# Shaping an antibody against ribosome-binding factor A

The target is bacterial ribosome-binding factor A: MPGYRLDRLTEDIKRELSDIVRGLKDPRISGLVSIVRVDVSNDLSYAKVYVSAVGGDTAQAVEGLKSAAGFARKTLSARLHVRKTPELRFVADDSMEHSAHIAHLLQDIKKDEEHGQI

The starting antibody Fv, numbered sequentially along each chain: VH: EVQLVQSGAEVKKPGASVKVSCKASGYTFTDYMIHWVRQAPGQGLEWIGGIDPFYDYTYYRRKFQGRVTMTADTSTSTVYMELSSLRSEDTAVYYCARGPTGWYTGYDGLAYWGQGTLVTVSS VL: DVQVTQSPSSLSASVGDRVTITCRSSQSLLDLLGYTDLSWYLHKPGKAPQLLIYDASTRASGVPDRFSGSGSGTDFTLTISSLQPEDFATYYCLQNYDFPYTFGQGTKVEIK

Computed backbone of the complex, before any changes:
Amino acid sequence: MPGYRLDRLTEDIKRELSDIVRGLKDPRISGLVSIVRVDVSNDLSYAKVYVSAVGGDTAQAVEGLKSAAGFARKTLSARLHVRKTPELRFVADDSMEHSAHIAHLLQDIKKDEEHGQI
Amino acid sequence: EVQLVQSGAEVKKPGASVKVSCKASGYTFTDYMIHWVRQAPGQGLEWIGGIDPFYDYTYYRRKFQGRVTMTADTSTSTVYMELSSLRSEDTAVYYCARGPTGWYTGYDGLAYWGQGTLVTVSS
Amino acid sequence: DVQVTQSPSSLSASVGDRVTITCRSSQSLLDLLGYTDLSWYLHKPGKAPQLLIYDASTRASGVPDRFSGSGSGTDFTLTISSLQPEDFATYYCLQNYDFPYTFGQGTKVEIK
């Protein structure tokens, strides 16, 4: 069982990275960048960090975050006071886009029902 | 100086509930868990459960599940343990103890304890 | 659940004796950060338990160097190299690897 210690570390990483990312100055990191989910590997060697950039280019934000990954990891390690901090692997999260796509499809179905078929 | 100060002794009848407090001082309250441990007469130490006051996570030993509730009041830096449906075998000294959160270095034990609260359950 | 078994349940000893208490875990207590999540406590009637050893072998602040912890994986030992009058107490190991935390049954060290 991953248990309390893994759950706590995961939430701490998510909380602290959200703050660290807000302080990054790379111009590729634009819009409202959120940490959507963090998945820590079983051996603590890496953490997948799923990000979304609302009002910006998520793919570019991920590239900026990758270039800052070493700095972010070092800052995280200092804040958490842990013996081992996982390597950060930033990836684009598509869950917001997927949810918006589903909402759009549902809206289109409702319009067809209201106005009938052309 | 880290201190955990518990509420005073209680005498209860079977079927009643008891709520024991543990007031923390000398450290940042939300940085550590508070665990509860009891010792019945002639018995060893028994872990009851613990609370993480930062994320409000609670964990209870299975035999107490459904009878115990732990809460934290961050404004007063106080943890409460409520044990309901009391039985004579719940007679014990109840301790709170500060424990580390997550995998943080230097705090991998229960280094700070309250003074203990005697709860006596008698008919 | 992780269980720990302590032995002996009691022993009689004289001041100056070397005392050894063992604790065996039902599974390895080595965690992913390299800590061994086994700690030792001293408990006297009317007082709160006192942390002696954590991480299997690290003495807590203020604990005399006559107390030492050793072991790895599943088998652990608390040693008191030269027993003092204040060391007559009940000793407990605790696994803090995973919830529920579990104490050993205790070892009562009595004056011979």
């Amino acid at each position: 069982m991953p248990g309390y210690r893994l759950d706590r570390l995961t939430e701490d990483i998510k909380r602290e990275l959200s703050d660290i990312v807000r302080g990054l100055k790379d111009p590729r990191i634009s819009g409202l960048v959120s940490i959507v989910r963090v998945d820590v590997s079983n051996d603590l060697s890496y953490a997948k960090v799923y990000v979304s950039a609302v009002g910006g280019d998520t793919a570019q934000a991920v590239e900026g975050l990758k270039s800052a990954a070493g700095f972010a990891r070092k800052t995280l390690s200092a804040r958490l006071h842990v013996r081992k901090t996982p390597e950060l692997r930033f990836v684009a999260d598509d869950s917001m886009e997927h949810s918006a796509h589903i909402a759009h499809l549902l809206q289109d179905i409702k319009k067809d029902e209201e106005h009938g078929q052309i | 100086e880290v201190q955990l100060v518990q509420s005073g002794a209680e005498v209860k009848k079977p079927g009643a509930s008891v709520k024991v407090s543990c007031k923390a001082s000398g450290y940042t309250f939300t940085d550590y868990m508070i665990h509860w441990v009891r010792q019945a007469p002639g018995q060893g130490l028994e872990w009851i459960g613990g609370i993480d006051p930062f994320y409000d996570y609670t964990y209870y030993r299975r035999k107490f599940q459904g009878r115990v509730t732990m809460t934290a009041d961050t404004s007063t830096s106080t943890v409460y343990m409520e044990l309901s449906s009391l039985r004579s075998e719940d007679t014990a000294v109840y301790y709170c103890a500060r424990g580390p959160t997550g995998w943080y270095t230097g705090y991998d034990g229960l280094a700070y304890w309250g003074q203990g609260t005697l709860v006596t359950v008698s008919s | 659940d992780v269980q720990v078994t302590q032995s002996p349940s009691s022993l009689s000893a004289s001041v100056g004796d070397r005392v050894t208490i063992t604790c065996r875990s039902s599974q390895s207590l080595l965690d992913l950060l390299g800590y061994t999540d086994l700690s030792w406590y001293l408990h006297k009637p009317g007082k709160a338990p006192q942390l002696l050893i954590y991480d299997a072998s690290t003495r807590a602040s203020g604990v005399p160097d006559r107390f030492s912890g050793s072991g790895s994986g599943t088998d652990f030992t608390l040693t008191i190299s030269s027993l003092q009058p204040e060391d007559f107490a009940t000793y407990y190991c605790l696994q803090n690897y995973d919830f529920p935390y579990t104490f050993g049954q205790g070892t009562k060290v009595e004056i011979k």

Every structure and binding outcome here comes from computation rather than experiment.

## CDR-H2 and the target's N-terminal helix

With H: and L: marking the binder's heavy and light chains, and target residues left unprefixed, what comes of swapping H:tyrosine 57 to phenylalanine and L:tyrosine 35 to tryptophan?

Result: Predicted affinity rises, and this candidate becomes the best design so far. Without its hydroxyl, the CDR-H2 ring still meets Tyr4 and also lies against Asp7 and Glu11. In CDR-L1, L:Trp35 only grazes Arg83, where tyrosine rested. New hydrogen bonds join H:Tyr59 to Asp7 and H:Tyr107 to Arg5. A closer fit to the helix may explain the gain, though neither swap is tested alone.

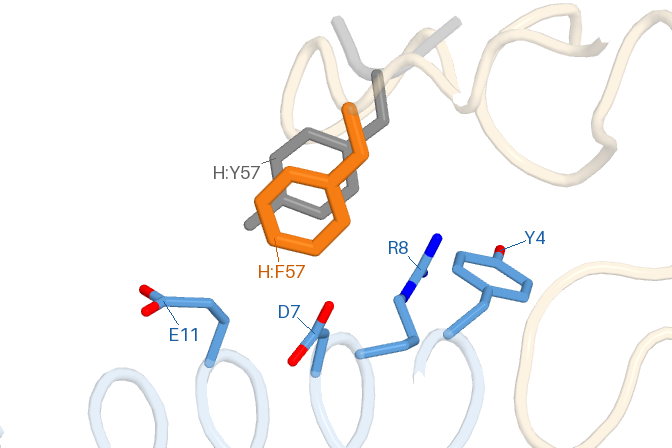
H:tyrosine 57 to phenylalanine, with the old side chain in gray, the new in orange, and target Tyr4, Asp7, Arg8 and Glu11 in blue. The close-ups each come from a single predicted structure, whose polar contacts are dashed; the text counts only contacts that most of the models share.

What if the next swaps are H:phenylalanine 57 to arginine and, in CDR-H3, H:proline 100 to threonine?

Result: Predicted affinity falls, so neither is kept. Arginine forms a salt bridge with Glu11 but gives up the ring's broad contact, while threonine loses proline's faint touch on Tyr4. H:Asp52 also lets go of Tyr4. The new charge pair apparently cannot repay these losses.

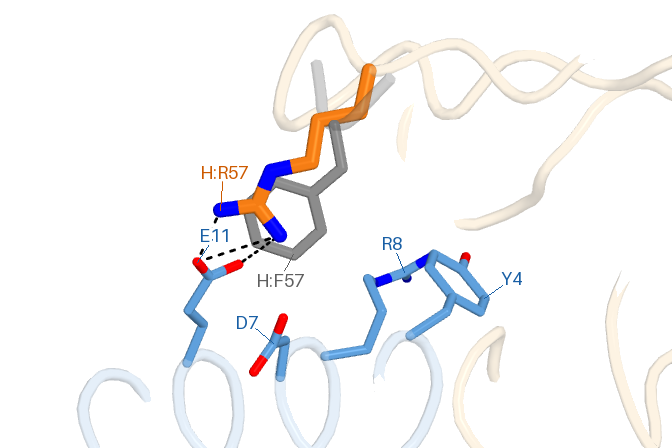
H:phenylalanine 57 to arginine, beside target Tyr4, Asp7, Arg8 and Glu11.

How does a candidate fare with H:phenylalanine 54 to arginine and L:tyrosine 97 to tryptophan?

Result: Both swaps carry forward, because predicted affinity rises. H:Phe54 lay against Arg8 and Arg15. Arginine sits near those like charges but bridges to Asp12, which may offset the repulsion. In CDR-L3, position 97 trades a backbone hydrogen bond to Arg5 for contact with Met1. The H:Thr30 backbone now bonds to Arg8, and H:Trp103 and H:Thr105 pair backbone to backbone with Arg83 and His81, respectively.

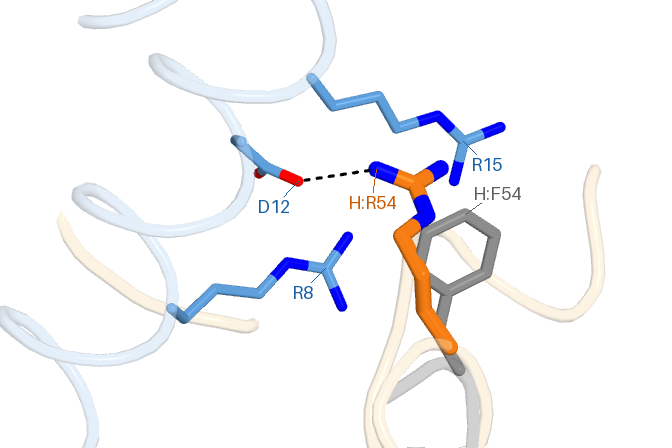
H:phenylalanine 54 to arginine, among target Arg8, Asp12 and Arg15.

## Around target Arg8

What follows from H:aspartate 31 to tryptophan, in CDR-H1, together with L:phenylalanine 99 to methionine, in CDR-L3?

Result: Predicted affinity falls sharply, and the candidate is dropped. Beforehand, H:Asp31 just brushed Arg8 and L:Phe99 leaned on Tyr4. No reliable bound structure emerges afterward, so contacts cannot explain the loss.

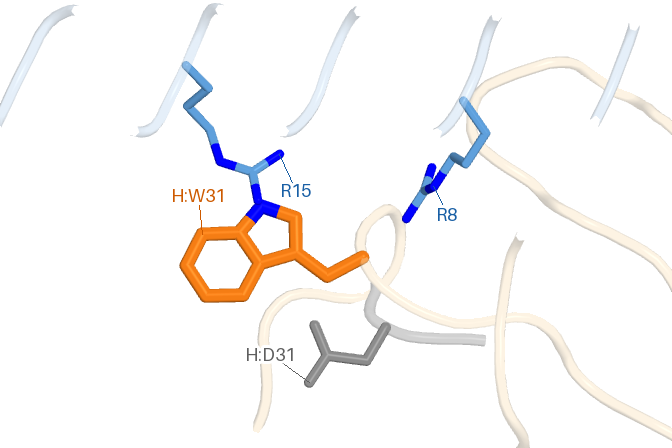
H:aspartate 31 to tryptophan, near target Arg8 and Arg15.

Where do H:tyrosine 55 to arginine and H:tyrosine 104 to proline lead?

Result: A steep fall in predicted affinity rules them out. H:Tyr55, in CDR-H2, lay across Arg8, Glu11 and Asp12, hydrogen bonding to the helix backbone and the Asp12 side chain. Arginine exchanges those bonds for a salt bridge to Glu11 and brings positive charge near Arg8. In CDR-H3, H:Tyr104 bonded to Asp12 and nestled against Leu80 and Val82, all of which proline scarcely reaches. Losing both tyrosines' hold on Asp12 is a plausible cause.

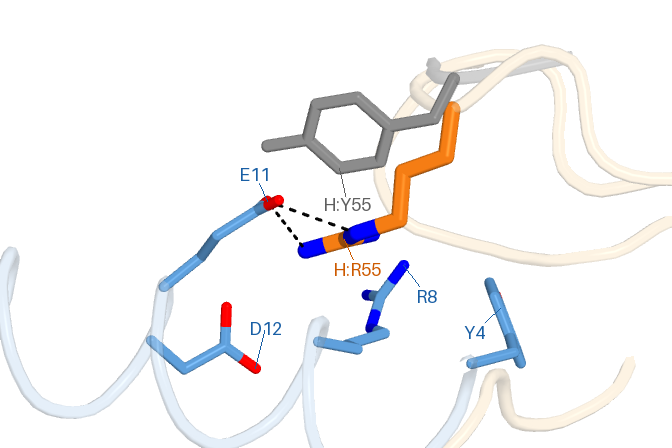
H:tyrosine 55 to arginine, with the old binder laid onto the new pose by target Tyr4, Arg8, Glu11 and Asp12.

What about H:arginine 54 to tyrosine with L:tryptophan 35 to glutamate?

Result: Predicted affinity falls far, and the best design so far stands. Tyrosine cannot keep the salt bridge to Asp12, and glutamate removes the ring resting on Arg83. An acid could in principle pair with that arginine, but the modelled complex is too uncertain to show what either new residue does.

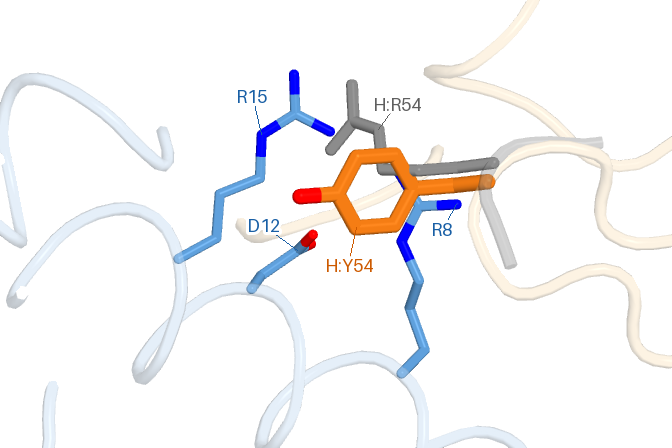
H:arginine 54 to tyrosine, laid onto the earlier design's pose by target Arg8, Asp12 and Arg15.

## The heavy chain across the target's loop and helix

Within CDR-H3, what is the effect of H:threonine 101 to proline and H:threonine 105 to glutamate?

Result: The pair is set aside as predicted affinity falls. Proline loses threonine's contact with Tyr4 and Arg8. H:Thr105 hydrogen bonded to the His81 backbone through both its own backbone and its hydroxyl, whereas glutamate merely rests on Val82. H:Trp103 also loses its backbone bond to Arg83. Backbone pairing may matter more to this target loop than an opposing charge.

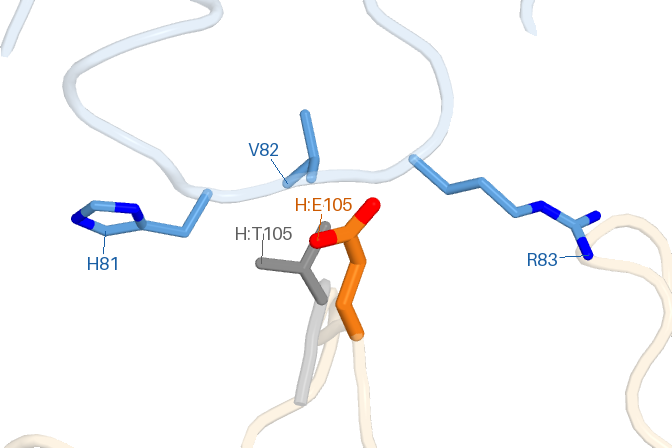
H:threonine 105 to glutamate, alongside target His81, Val82 and Arg83.

Which way do H:tyrosine 55 to histidine and L:leucine 32 to phenylalanine move the design?

Result: Predicted affinity falls heavily, and both are discarded. Histidine is shorter than tyrosine and may miss its bonds to the helix, while phenylalanine adds bulk where CDR-L1 met Met1. Without a dependable structure, these remain guesses.

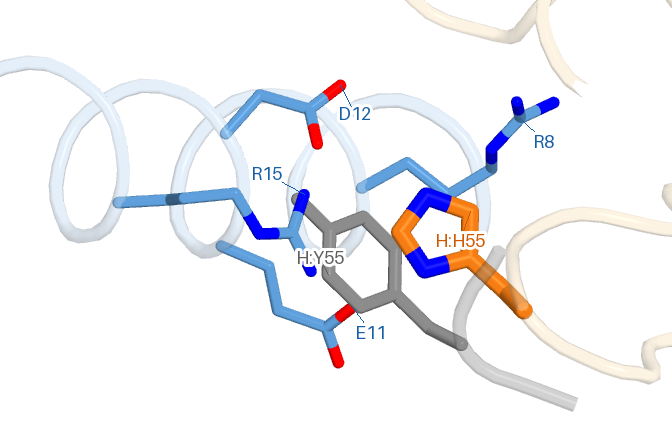
H:tyrosine 55 to histidine, with target Arg8, Glu11, Asp12 and Arg15.

What happens on restoring two starting residues, through H:arginine 54 to phenylalanine and H:phenylalanine 57 to tyrosine?

Result: Predicted affinity falls, so H:Arg54 and H:Phe57 stay. Phenylalanine settles against Arg8 and Arg15 but cannot bridge to Asp12. Tyrosine only skims Glu11, where its predecessor met Tyr4 and Asp7. Backbone bonds to Arg8, His81 and Arg83 also vanish. This supports the two earlier heavy-chain swaps as a pair, without separating them.

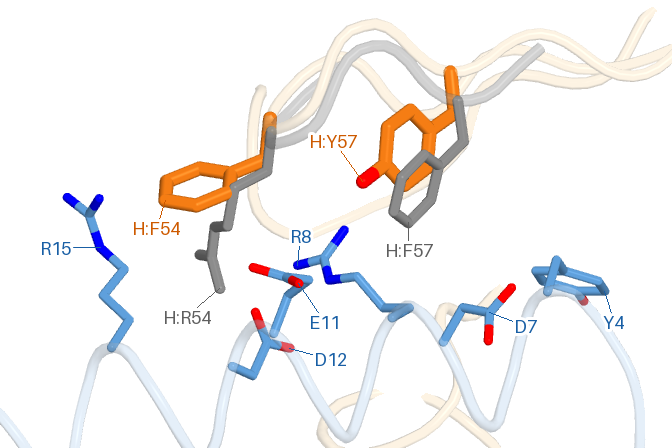
H:arginine 54 to phenylalanine and H:phenylalanine 57 to tyrosine, along target Tyr4, Asp7, Arg8, Glu11, Asp12 and Arg15.

## The light-chain loops and the helix face

How do L:leucine 32 to aspartate and L:tyrosine 101 to phenylalanine perform?

Result: A rise in predicted affinity makes this the best design so far. Aspartate keeps contact with Met1 and adds Asn42, a polar neighbour that may suit it. In CDR-L3, L:Phe101 meets Tyr4, whereas tyrosine had no consistent target partner. H:Tyr104 gains contact with Arg8 and Leu9, although H:Asp52 and H:Phe57 leave Tyr4. Either swap could be responsible.

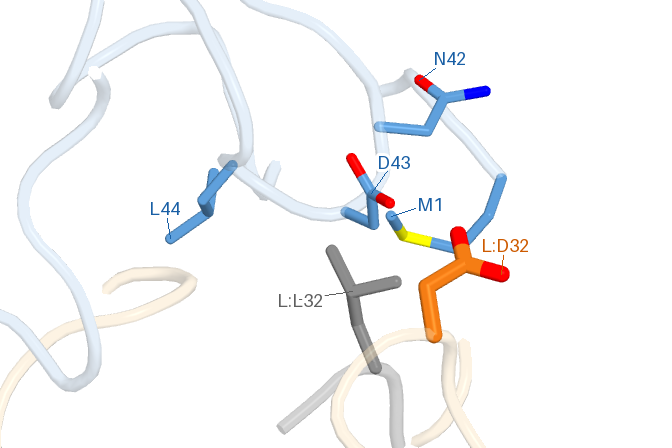
L:leucine 32 to aspartate, near target Met1, Asn42, Asp43 and Leu44.

And if the candidate carries H:tyrosine 55 to leucine and H:phenylalanine 57 to tyrosine?

Result: Predicted affinity falls steeply, and neither swap survives. Leucine touches Asp7, Arg8 and Glu11 but has no hydroxyl to offer Asp12. H:Tyr57 loses the ring's hold on Asp7 and Glu11. The binder shifts on the target, and H:Trp103 loses its Leu44 contact and Arg83 backbone bond. Hydrophobic contact alone may be too little at position 55.

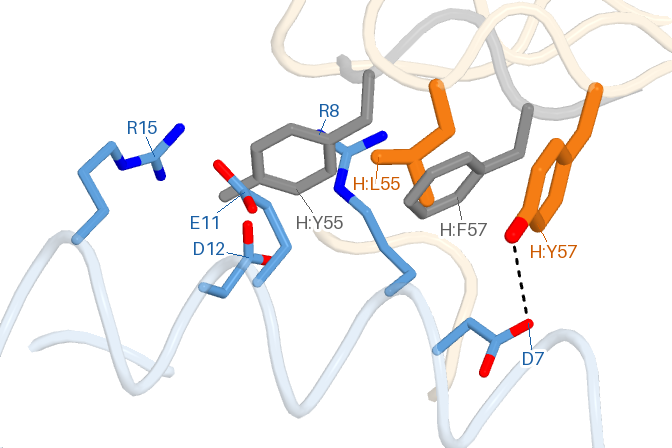
H:tyrosine 55 to leucine and H:phenylalanine 57 to tyrosine, facing target Asp7, Arg8, Glu11, Asp12 and Arg15.

What do H:tyrosine 55 to glutamine and H:tryptophan 103 to glutamate bring?

Result: The fall in predicted affinity is large, and the aromatic residues stay. H:Trp103 lay against Met1, Arg5 and Leu44, while H:Tyr55 spanned the helix. Flexible polar side chains probably replace those broad surfaces poorly, but the candidate cannot be placed reliably enough to check.

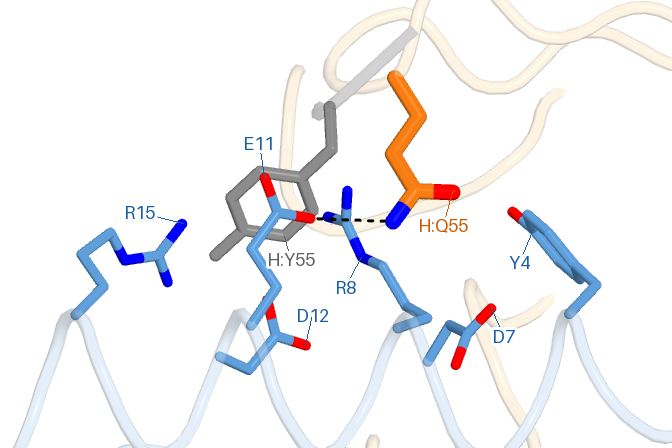
H:tyrosine 55 to glutamine, beside target Tyr4, Asp7, Arg8, Glu11, Asp12 and Arg15.

How does the design respond to L:tryptophan 35 to tyrosine with L:phenylalanine 99 to methionine?

Result: Predicted affinity rises, and both are kept. Tyrosine still rests on Arg83, and methionine takes over the contact with Tyr4. H:Arg54 gains close contact with Asp12 while L:Trp97 leaves Met1, changes that do not clearly explain the gain. Methionine's acceptance here suggests that H:Trp31 drove their earlier joint loss, though the surrounding design has since changed.

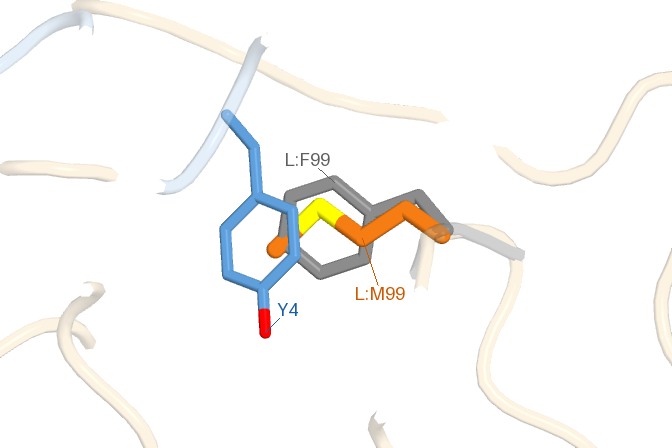
L:phenylalanine 99 to methionine, next to target Tyr4.

What comes of H:threonine 30 to asparagine and H:aspartate 52 to glutamine?

Result: Predicted affinity falls sharply, leaving the best design so far unchanged. Both original residues held Arg8, H:Thr30 through its backbone and H:Asp52 through a salt bridge. Neutral glutamine cannot supply that charge, a possible cause, although no trustworthy complex is available to confirm it.

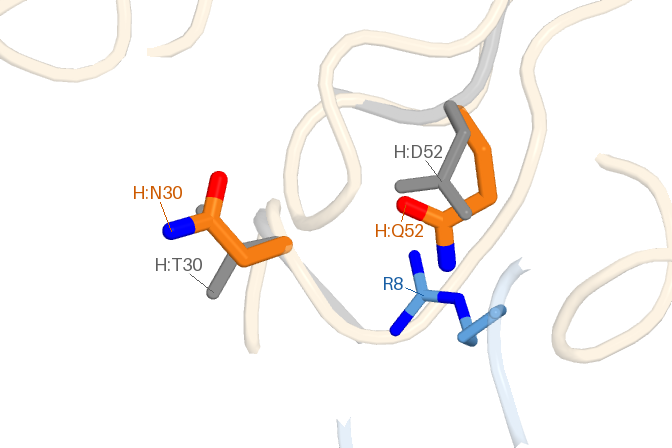
H:aspartate 52 to glutamine and H:threonine 30 to asparagine, laid onto the earlier design's pose around target Arg8.

## The whole interface

The best design overall is: VH: EVQLVQSGAEVKKPGASVKVSCKASGYTFTDYMIHWVRQAPGQGLEWIGGIDPRYDFTYYRRKFQGRVTMTADTSTSTVYMELSSLRSEDTAVYYCARGPTGWYTGYDGLAYWGQGTLVTVSS VL: DVQVTQSPSSLSASVGDRVTITCRSSQSLLDDLGYTDLSWYLHKPGKAPQLLIYDASTRASGVPDRFSGSGSGTDFTLTISSLQPEDFATYYCLQNWDMPFTFGQGTKVEIK

It differs from the start by H:Arg54, H:Phe57, L:Asp32, L:Trp97, L:Met99 and L:Phe101. Its predicted affinity is far higher, and its interface is modelled with moderate confidence.

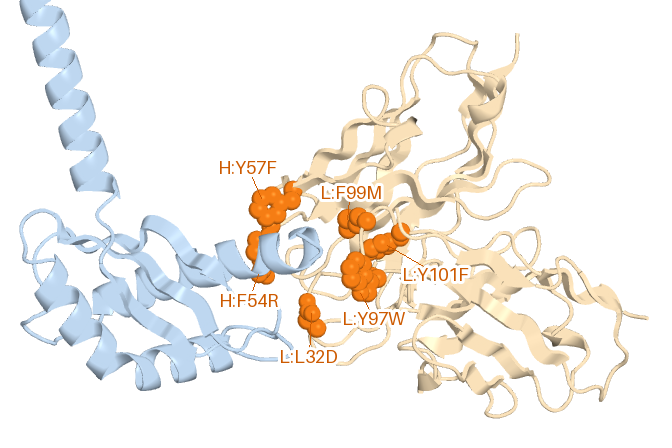
The final complex, with the target in pale blue, the binder in pale orange, and side chains that differ from the start as orange spheres.

Along the target's helix, the predictions favor aromatic rings alongside well-placed charges: H:Tyr55 and H:Tyr104 hydrogen bonding to Asp12, H:Arg54 bridging to the same acid, H:Asp52 pairing with Arg8, and H:Phe57 covering Asp7 and Glu11. At the His81 to Arg83 loop, they favor backbone pairing by H:Trp103 and H:Thr105, with a ring at L:35. Elsewhere on the light chain, they favor nonpolar L:Met99 and L:Phe101 around Tyr4, L:Trp97 by Pro2, and polar L:Asp32 near Asn42.

The predictions disfavor every candidate that replaces H:Tyr55, as well as those that put proline at H:101 or H:104, glutamate at H:103, H:105 or L:35, tryptophan at H:31, or glutamine at H:52. Salt bridges to Glu11 gained at the cost of a ring also accompany lower predicted affinity. Because the swaps come in pairs, each preference at a single position remains an inference.